Researcher: The target is a C2 domain-containing protein from Mesangiospermae: MENLLGLLRIHVHRGVNLAVRDVRSSDPYVVIKMGKQKLKTRVVKKNINPEWNEDLTLSVADPSLPIKIFVFDKDTFSLDDKMGDAEFEIGSFLEALKMRLEGLPNGTIISRVQPNRQNCLAEESCIIWTDGKAVQNMVLRLRNVESGEVELQLQWIDIPGSRGL

The starting nanobody, numbered sequentially along its chain, is: QVQLVESGGGLVQPGGSLRLSCAASGFTLSSYGMIWVRQAPGKGPEWIAYIDSNGQIIRDDSTKGRFTISRDNAKNTLYLQMTSLKPEDTALYYCARISEFSGTVDYRGPGTQVTVSS

Predicted starting complex, target first:
Amino acid sequence: MENLLGLLRIHVHRGVNLAVRDVRSSDPYVVIKMGKQKLKTRVVKKNINPEWNEDLTLSVADPSLPIKIFVFDKDTFSLDDKMGDAEFEIGSFLEALKMRLEGLPNGTIISRVQPNRQNCLAEESCIIWTDGKAVQNMVLRLRNVESGEVELQLQWIDIPGSRGL
Amino acid sequence: QVQLVESGGGLVQPGGSLRLSCAASGFTLSSYGMIWVRQAPGKGPEWIAYIDSNGQIIRDDSTKGRFTISRDNAKNTLYLQMTSLKPEDTALYYCARISEFSGTVDYRGPGTQVTVSS
């Protein structure tokens, strides 16, 4: 890995109204990819509104690379079924972090990212100051599937000796 | 009270191995992101490896393959296994905890000295 900028912590909160697979139970898990990195959550059994509440952490050297998410239904006896996918970019989040805001009340909205035709946002995504850090909340509408959304939160981790923001 | 205490440093010949330990007290080590960092005199800090609460490991490429981070949750202890040591690995090695609130280091240990010399 070339010069590290920092780490991106992705809190995978939950899935909402995920696709039902009539022949098999829906045992969803999330895979996150950025460049060559691939991370996955644990499986939540028999639930189309799973609450993973799990942190997955990416190393970020090139912040322009998109982050791709995939949702799968775990199958014990065959290949896992696809339950949709999405992607997002972190440019707006990193720009908000570079502002180095301090002393703001919790809940102050630093920036608002709107859904559009080119992104997977299901609703406005706010970058919010809370408890000494900026976080971004996201609801992503899954593509290539009849239904489903995934809720995420982004946090940034500063690493001693990295390039930094 | 949060405390981190490193041990296992010392003088070692080039090509040798050391295992550093970081004993944590006052918090559950597996609930936080933890990092090993080194710093040589006159230089800035240089990160080595990070382990998150799920056990996911991220390593700096410069020491990848020679240095391995791990933890023992039962002992509340973080480890750094170092092999194929070189004179340029001479530094103070410390462990640190990443704040759940700020995403920056909130606690670090005093460090343990590693000296690689003939």
């Amino acid at each position: 890995m070339e010069n590290l900028l920092g780490l991106l912590r992705i809190h995978v909160h939950r899935g909402v109204n995920l696709a039902v697979r009539d022949v098999r139970s829906s045992d969803p898990y999330v895979v996150i990819k950025m460049g060559k990195q691939k991370l996955k959550t644990r499986v939540v059994k028999k639930n189309i509104n799973p609450e993973w509440n799990e942190d997955l952490t990416l190393s970020v050297a090139d912040p322009s690379l998109p982050i791709k998410i995939f949702v799968f239904d775990k199958d014990t006896f065959s290949l896992d079924d696809k339950m949709g996918d999405a992607e997002f970019e972190i440019g707006s989040f990193l720009e908000a972090l570079k502002m180095r805001l301090e002393g703001l009340p919790n809940g102050t909205i630093i920036s608002r990212v709107q859904p559009n035709r080119q992104n997977c946002l299901a609703e406005e995504s706010c970058i919010i100051w809370t408890d000494g850090k900026a976080v971004q909340n996201m609801v992503l509408r899954l593509r290539n599937v009849e239904s489903g959304e995934v809720e995420l939160q982004l946090q940034w981790i500063d690493i001693p000796g990295s390039r930094g923001l | 009270q949060v405390q981190l205490v490193e041990s296992g440093g010392g003088l070692v010949q080039p090509g040798g191995s050391l295992r550093l330990s970081c004993a944590a007290s006052g918090f559950t080590l597996s609930s936080y992101g933890m990092i090993w960092v080194r710093q040589a005199p006159g230089k800035g800090p240089e990160w080595i490896a990070y382990i998150d609460s799920n056990g996911q490991i991220i390593r700096d490429d410069s020491t990848k393959g020679r240095f391995t981070i791990s933890r023992d949750n039962a002992k509340n202890t973080l480890y750094l296994q170092m092999t194929s040591l070189k004179p340029e690995d001479t530094a103070l090695y410390y462990c640190a905890r990443i704040s759940e609130f700020s995403g920056t280091v909130d606690y670090r240990g005093p460090g343990t000295q590693v000296t690689v010399s003939s």

Modeller: All structures and binding changes here are predicted, not measured.

Researcher: Is I35W with Y50Q and S102Q tolerated without loss of affinity?

Modeller: No, predicted affinity drops sharply. In the starting binder, I35 in CDR1 rests against target I159 and Y50 in CDR2 against target L7, while S102 in CDR3 only grazes the surface. The candidate cannot be placed reliably. Tryptophan may crowd its site, or glutamine may cover the leucine poorly. The starting design remains the incumbent, the best so far and the base for further mutations.

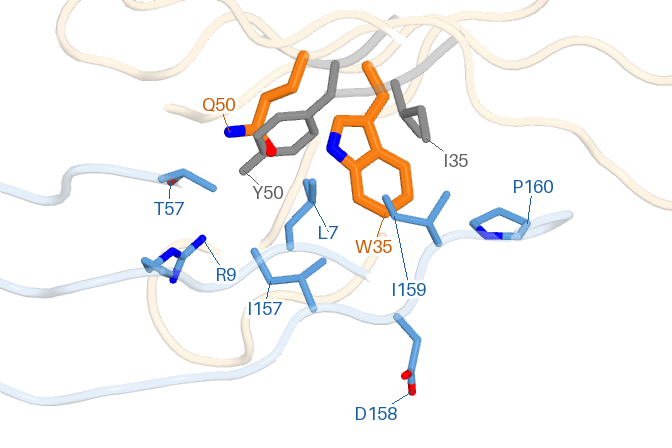
I35W and Y50Q near target L7 and I159, with old side chains gray, new ones orange and target residues blue. These views use one predicted model apiece and draw its polar contacts as dashes; the text goes by what most predictions agree on, which may be fewer bonds.

Researcher: Describe the change in predicted affinity from E100D, S102P and G103N.

Modeller: Predicted affinity falls. In CDR3, N103 gains hydrogen bonds to target R9 and Q155, and P102 settles against target K133. However, the shorter D100 loses the salt bridge to target R9 and the backbone hydrogen bond to K133. That loss, or proline stiffening the loop, may outweigh the gains.

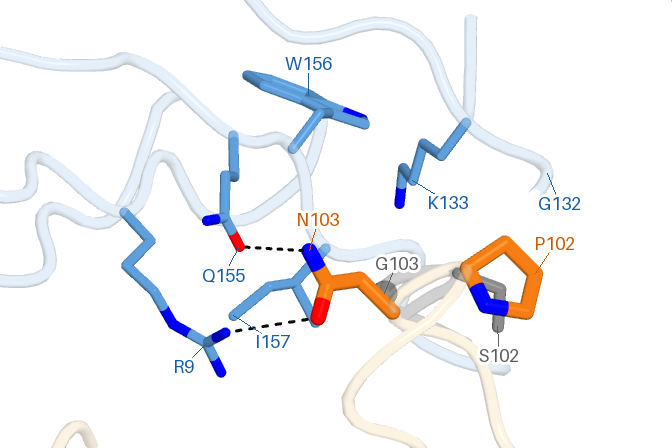
G103N and S102P beside target R9, K133 and Q155.

Researcher: Were the binder to carry N54K and S102T, how would it fare?

Modeller: Likely worse than the incumbent. N54 in CDR2 hydrogen bonds to the backbone of target D55, whereas lysine only brushes that area, despite the acidic residues there. Binder position 102 stays peripheral and F101 gains a backbone hydrogen bond to target K133, so the lost CDR2 bond is a plausible cause.

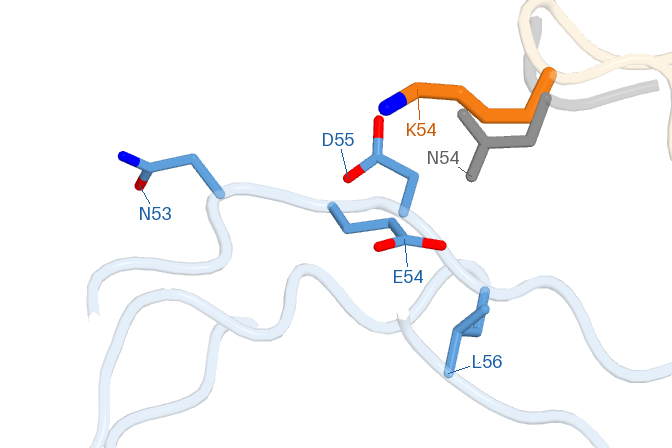
N54K beside target N53, E54 and D55.

Researcher: Does combining I58H, F101W and G103H improve binding, or is it a liability?

Modeller: It is a major predicted liability, with no dependable pose. The binder's I58 in CDR2 lies against target L7 and T57, F101 against target D131, and G103 pairs with the backbone of target D158. A polar histidine may suit the leucine poorly, and larger rings may crowd CDR3.

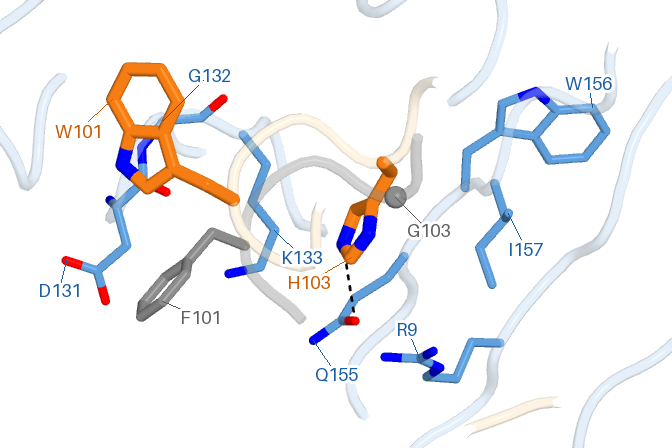
G103H and F101W near target D131, K133 and I157.

Researcher: Does the candidate with S102T and G103N lose affinity?

Modeller: No, it gains predicted affinity and becomes the incumbent, carrying both mutations forward. Binder N103 keeps glycine's backbone pairing with target D158, lies against I157, and hydrogen bonds to the target's R9, Q155 and W156 backbone. An amide both donates and accepts hydrogen bonds, which seems to suit this site. Binder T102 makes little contact, while F101 gains a backbone bond to target K133. Asparagine looks the likelier contributor, but neither mutation is isolated.

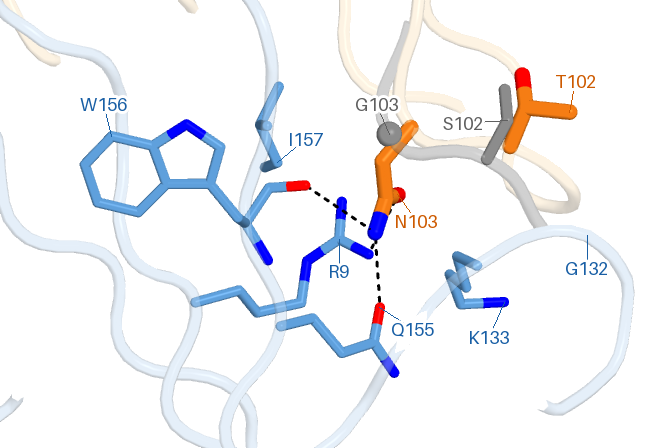
G103N and S102T with target R9, Q155, W156 and I157.

Researcher: True or false: against this incumbent, Q56E, F101R and V105A change binding very little.

Modeller: False; modelled binding deteriorates. Q56 in CDR2 sits against target L39 and T57 and hydrogen bonds to the T57 backbone. Glutamate keeps none of this, perhaps because it is charged and lacks the amide donor. In CDR3, R101 preserves phenylalanine's contacts and A105 still meets target P160, but I98 loses target I157.

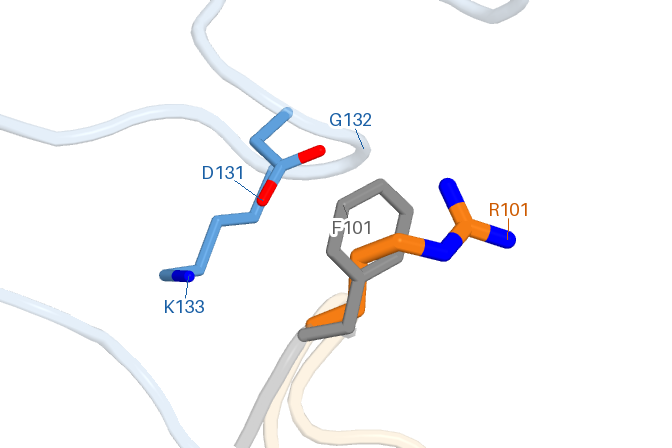
F101R beside target D131, G132 and K133.

Researcher: Are Y50Q and F101Y tolerated without loss of affinity?

Modeller: No, much of the predicted affinity is lost. Binder Y101 keeps its contacts and adds target G132, but Q50 only skims target L7, and framework V37 parts from target P160. Losing the aromatic ring at binder position 50 may loosen the hydrophobic packing.

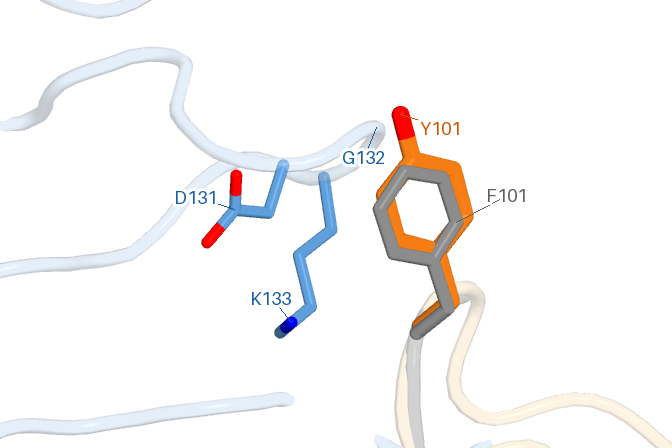
F101Y beside target D131, G132 and K133.

Researcher: What happens to predicted affinity with I98L and F101T?

Modeller: It falls. In CDR3, L98 still meets target I157, and T101 retains the contacts with target D131 and K133. Framework P45 loses touch with target G161, but the contacts offer no clear explanation.

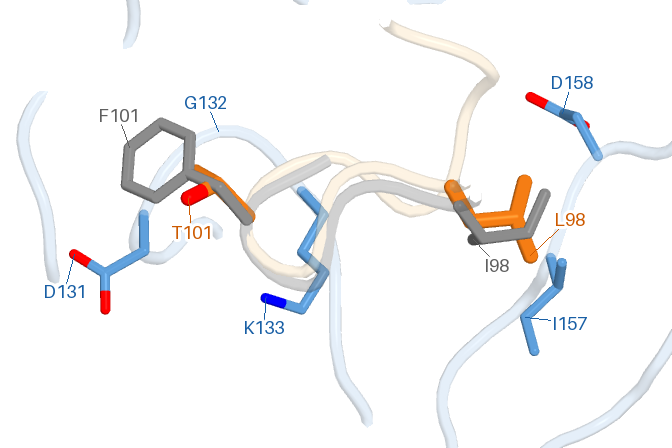
F101T and I98L near target D131, K133 and I157.

Researcher: How would a binder carrying N54H, Q56T and E100Y fare?

Modeller: Likely worse than the incumbent. Binder position 54 is marginal before and after. The shorter T56 draws back from target L39 and T57 and loses the hydrogen bond there, while binder Y100 gives up the backbone bond to target K133. Either loss could matter.

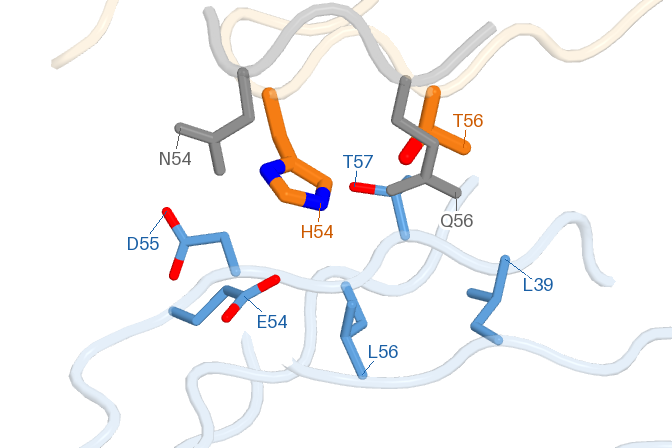
Q56T and N54H near target L39, D55 and T57.

Researcher: Do D52K and N54F improve binding, or are they a liability?

Modeller: They are a severe liability in the prediction. Both original CDR2 residues only graze target D55, yet the candidate finds no convincing pose. Those light contacts do not explain it, though charge reversal and added bulk might disturb the loop.

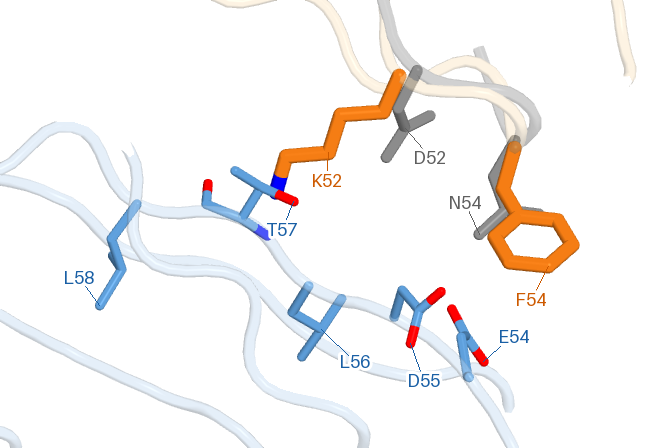
D52K and N54F, laid onto the incumbent's pose, near target E54, D55 and T57.

Researcher: Does the candidate with Y50S, I58L and E100A lose affinity?

Modeller: Yes, predicted affinity falls steeply, and the binder's placement is uncertain. Its Y50 and I58 both cover target L7, so shrinking one and reshaping the other may undo that patch. Binder E100, whose backbone bonds to target K133, changes too, so the blame cannot be divided.

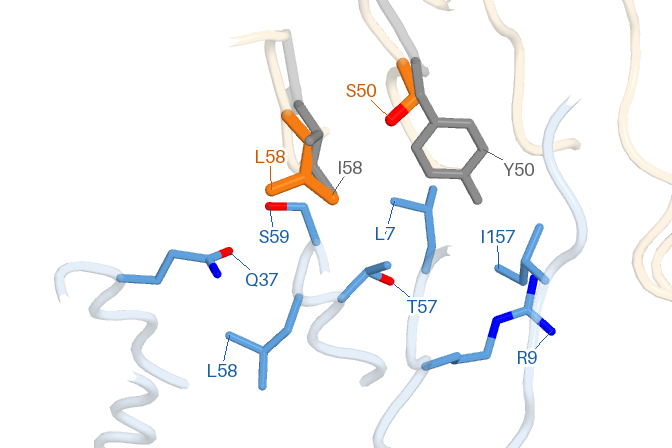
I58L and Y50S near target L7, R9 and T57.

Researcher: True or false: I58A, T102Y and N103H change binding very little.

Modeller: False; computed binding deteriorates greatly, leaving no trustworthy pose. Alanine removes most of the side chain that meets target L7 and T57. In CDR3, tyrosine adds bulk at a lightly engaged position, and histidine may not reproduce asparagine's bonds to target R9, Q155 and W156.

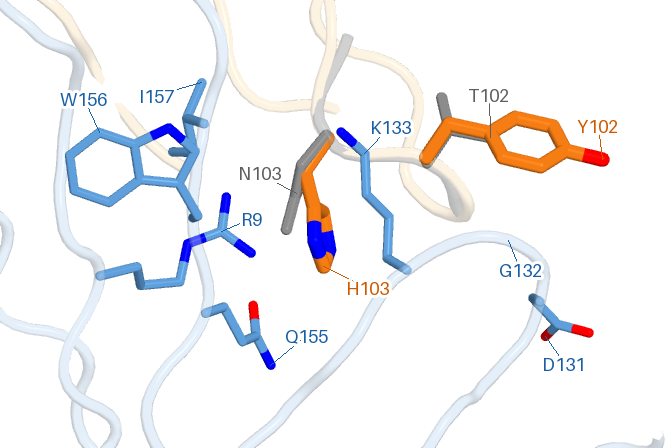
N103H and T102Y near target R9, K133 and Q155.

Researcher: Are Q56G, N103P and V105Y tolerated without loss of affinity?

Modeller: No, the predicted loss is large, and no reliable complex emerges. Glycine removes the side chain reaching target L39 and T57. Proline lacks both asparagine's amide and a backbone NH, so it may disrupt the bonding along target Q155 to D158. Tyrosine replaces the valine against target P160, but its own effect is unknown.

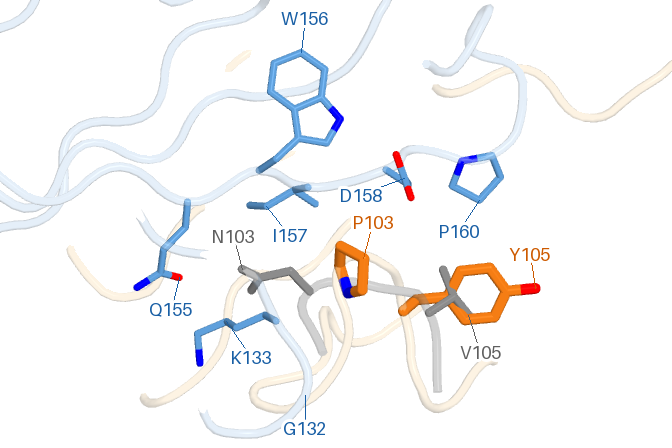
N103P and V105Y near target Q155, D158 and P160.

Researcher: Describe the change in predicted affinity from Q56A, F101H and N103I.

Modeller: It falls a long way. Binder A56 loses hold of target L39 and T57. Binder H101 bonds to the backbone of target D131 but no longer to K133. Binder I103 lies against target K133 and I157 without any of asparagine's hydrogen bonds, suggesting that packing alone is a poor substitute there.

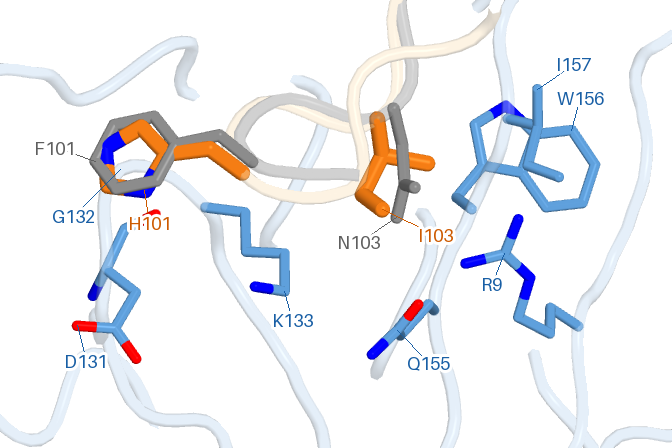
N103I and F101H near target D131, K133 and I157.

Researcher: Were the binder to carry Y50F and N103T, how would it fare?

Modeller: Likely far worse than the incumbent. Binder F50 still covers target L7 and also meets T57. Binder T103 keeps the bonds to the backbones of target W156 and D158 but loses those to R9 and Q155. Threonine's shorter reach may be responsible, although the missing tyrosine hydroxyl cannot be excluded.

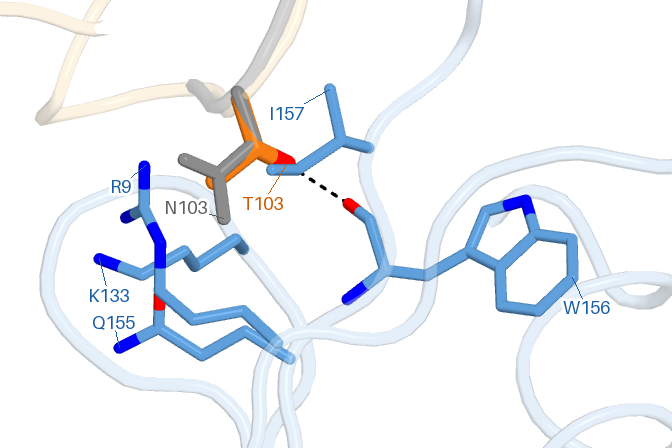
N103T beside target R9, Q155 and W156.

Researcher: Do Q56Y and F101R improve binding, or are they a liability?

Modeller: They are a predicted liability. Binder R101 retains the contacts with target D131 and K133. Binder Y56 still rests on target L39 and T57 but lacks the hydrogen bond to the T57 backbone. Every replacement for that glutamine loses this bond, which suggests it matters.

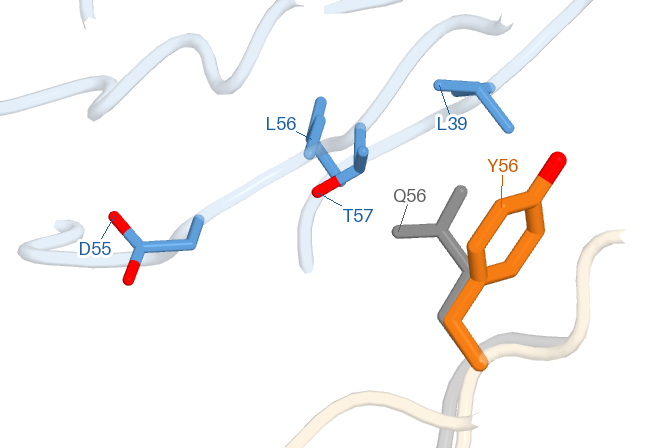
Q56Y beside target L39 and T57.

Researcher: Does the candidate with S53R, F101T and T104K lose affinity?

Modeller: No, predicted affinity rises, and all three mutations enter the incumbent. In CDR2, S53 has no lasting contact, whereas arginine reaches target D55 to form a salt bridge, despite lying near the like-charged target R9. Binder E100 regains its salt bridge to that R9. In CDR3, T101 keeps its contacts and K104 still leans on target D158. The salt bridges plausibly explain the gain, though no mutation is isolated.

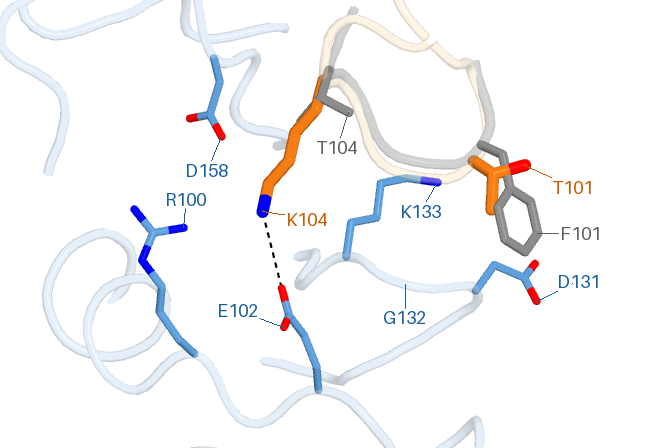
F101T and T104K near target E102, D131, K133 and D158.

Researcher: True or false: against this incumbent, G33S, I98L and V105F change binding very little.

Modeller: False; predicted binding improves, and these mutations are kept. In CDR1, S33 hydrogen bonds to target R9 where glycine has no steady contact, and binder Y50 now bonds to it too. Binder F105 extends valine's contact with target P160 across I157 and I159, a hydrophobic surface that should suit a broad ring. Binder L98 stays against target I157, while E100 loses its backbone bond to target K133. The gain belongs to the combination.

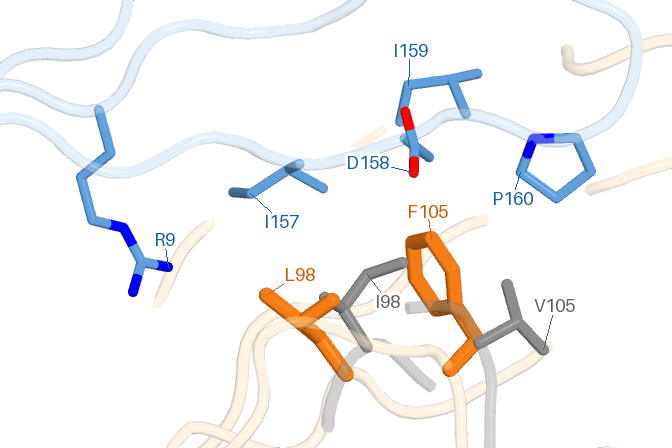
V105F and I98L near target I157, I159 and P160.

Researcher: Which design comes out best overall?

Modeller: That last candidate, predicted to bind far better than the start. It carries G33S, S53R, I98L, F101T, S102T, G103N, T104K and V105F: QVQLVESGGGLVQPGGSLRLSCAASGFTLSSYSMIWVRQAPGKGPEWIAYIDRNGQIIRDDSTKGRFTISRDNAKNTLYLQMTSLKPEDTALYYCARLSETTNKFDYRGPGTQVTVSS

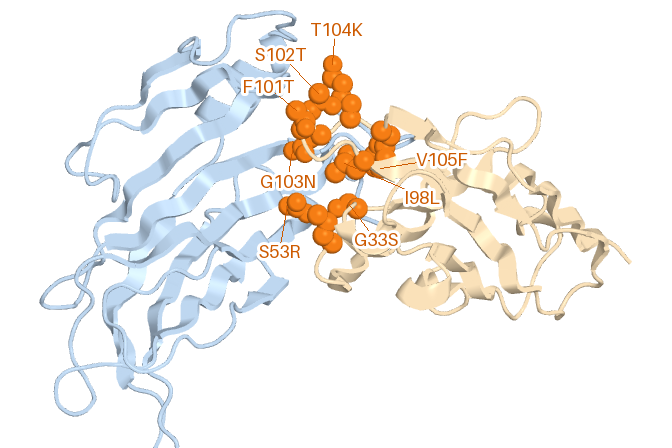
The whole final complex, with the target pale blue, the binder pale orange and side chains differing from the start as orange spheres.

Researcher: What does this target want from a binder?

Modeller: The predictions favor hydrophobic cover for target I157, I159 and P160, supplied by binder I35, L98 and F105 with framework V37, P45 and W47. They also favor binder Y50 and I58 over target L7.

Around that packing, they favor polar side chains with suitable reach. Target R9 takes hydrogen bonds from binder S33 and Y50 and a salt bridge from E100. Amides at binder N54, Q56 and N103 bond to the target backbone at D55, T57 and W156, with N103 also reaching target Q155. Positive charges at binder R53 and K104 pair with target D55 and E102 in the final design. Binder position 101 seems less demanding, since several side chains preserve its contacts.

The predictions disfavor candidates that replace those amides, change binder Y50, I58 or E100, or combine I35W or D52K with other changes. Because the mutations come in groups, these preferences are inferences, and context matters: I98L and F101T lower predicted affinity as a pair, yet both belong to the best design.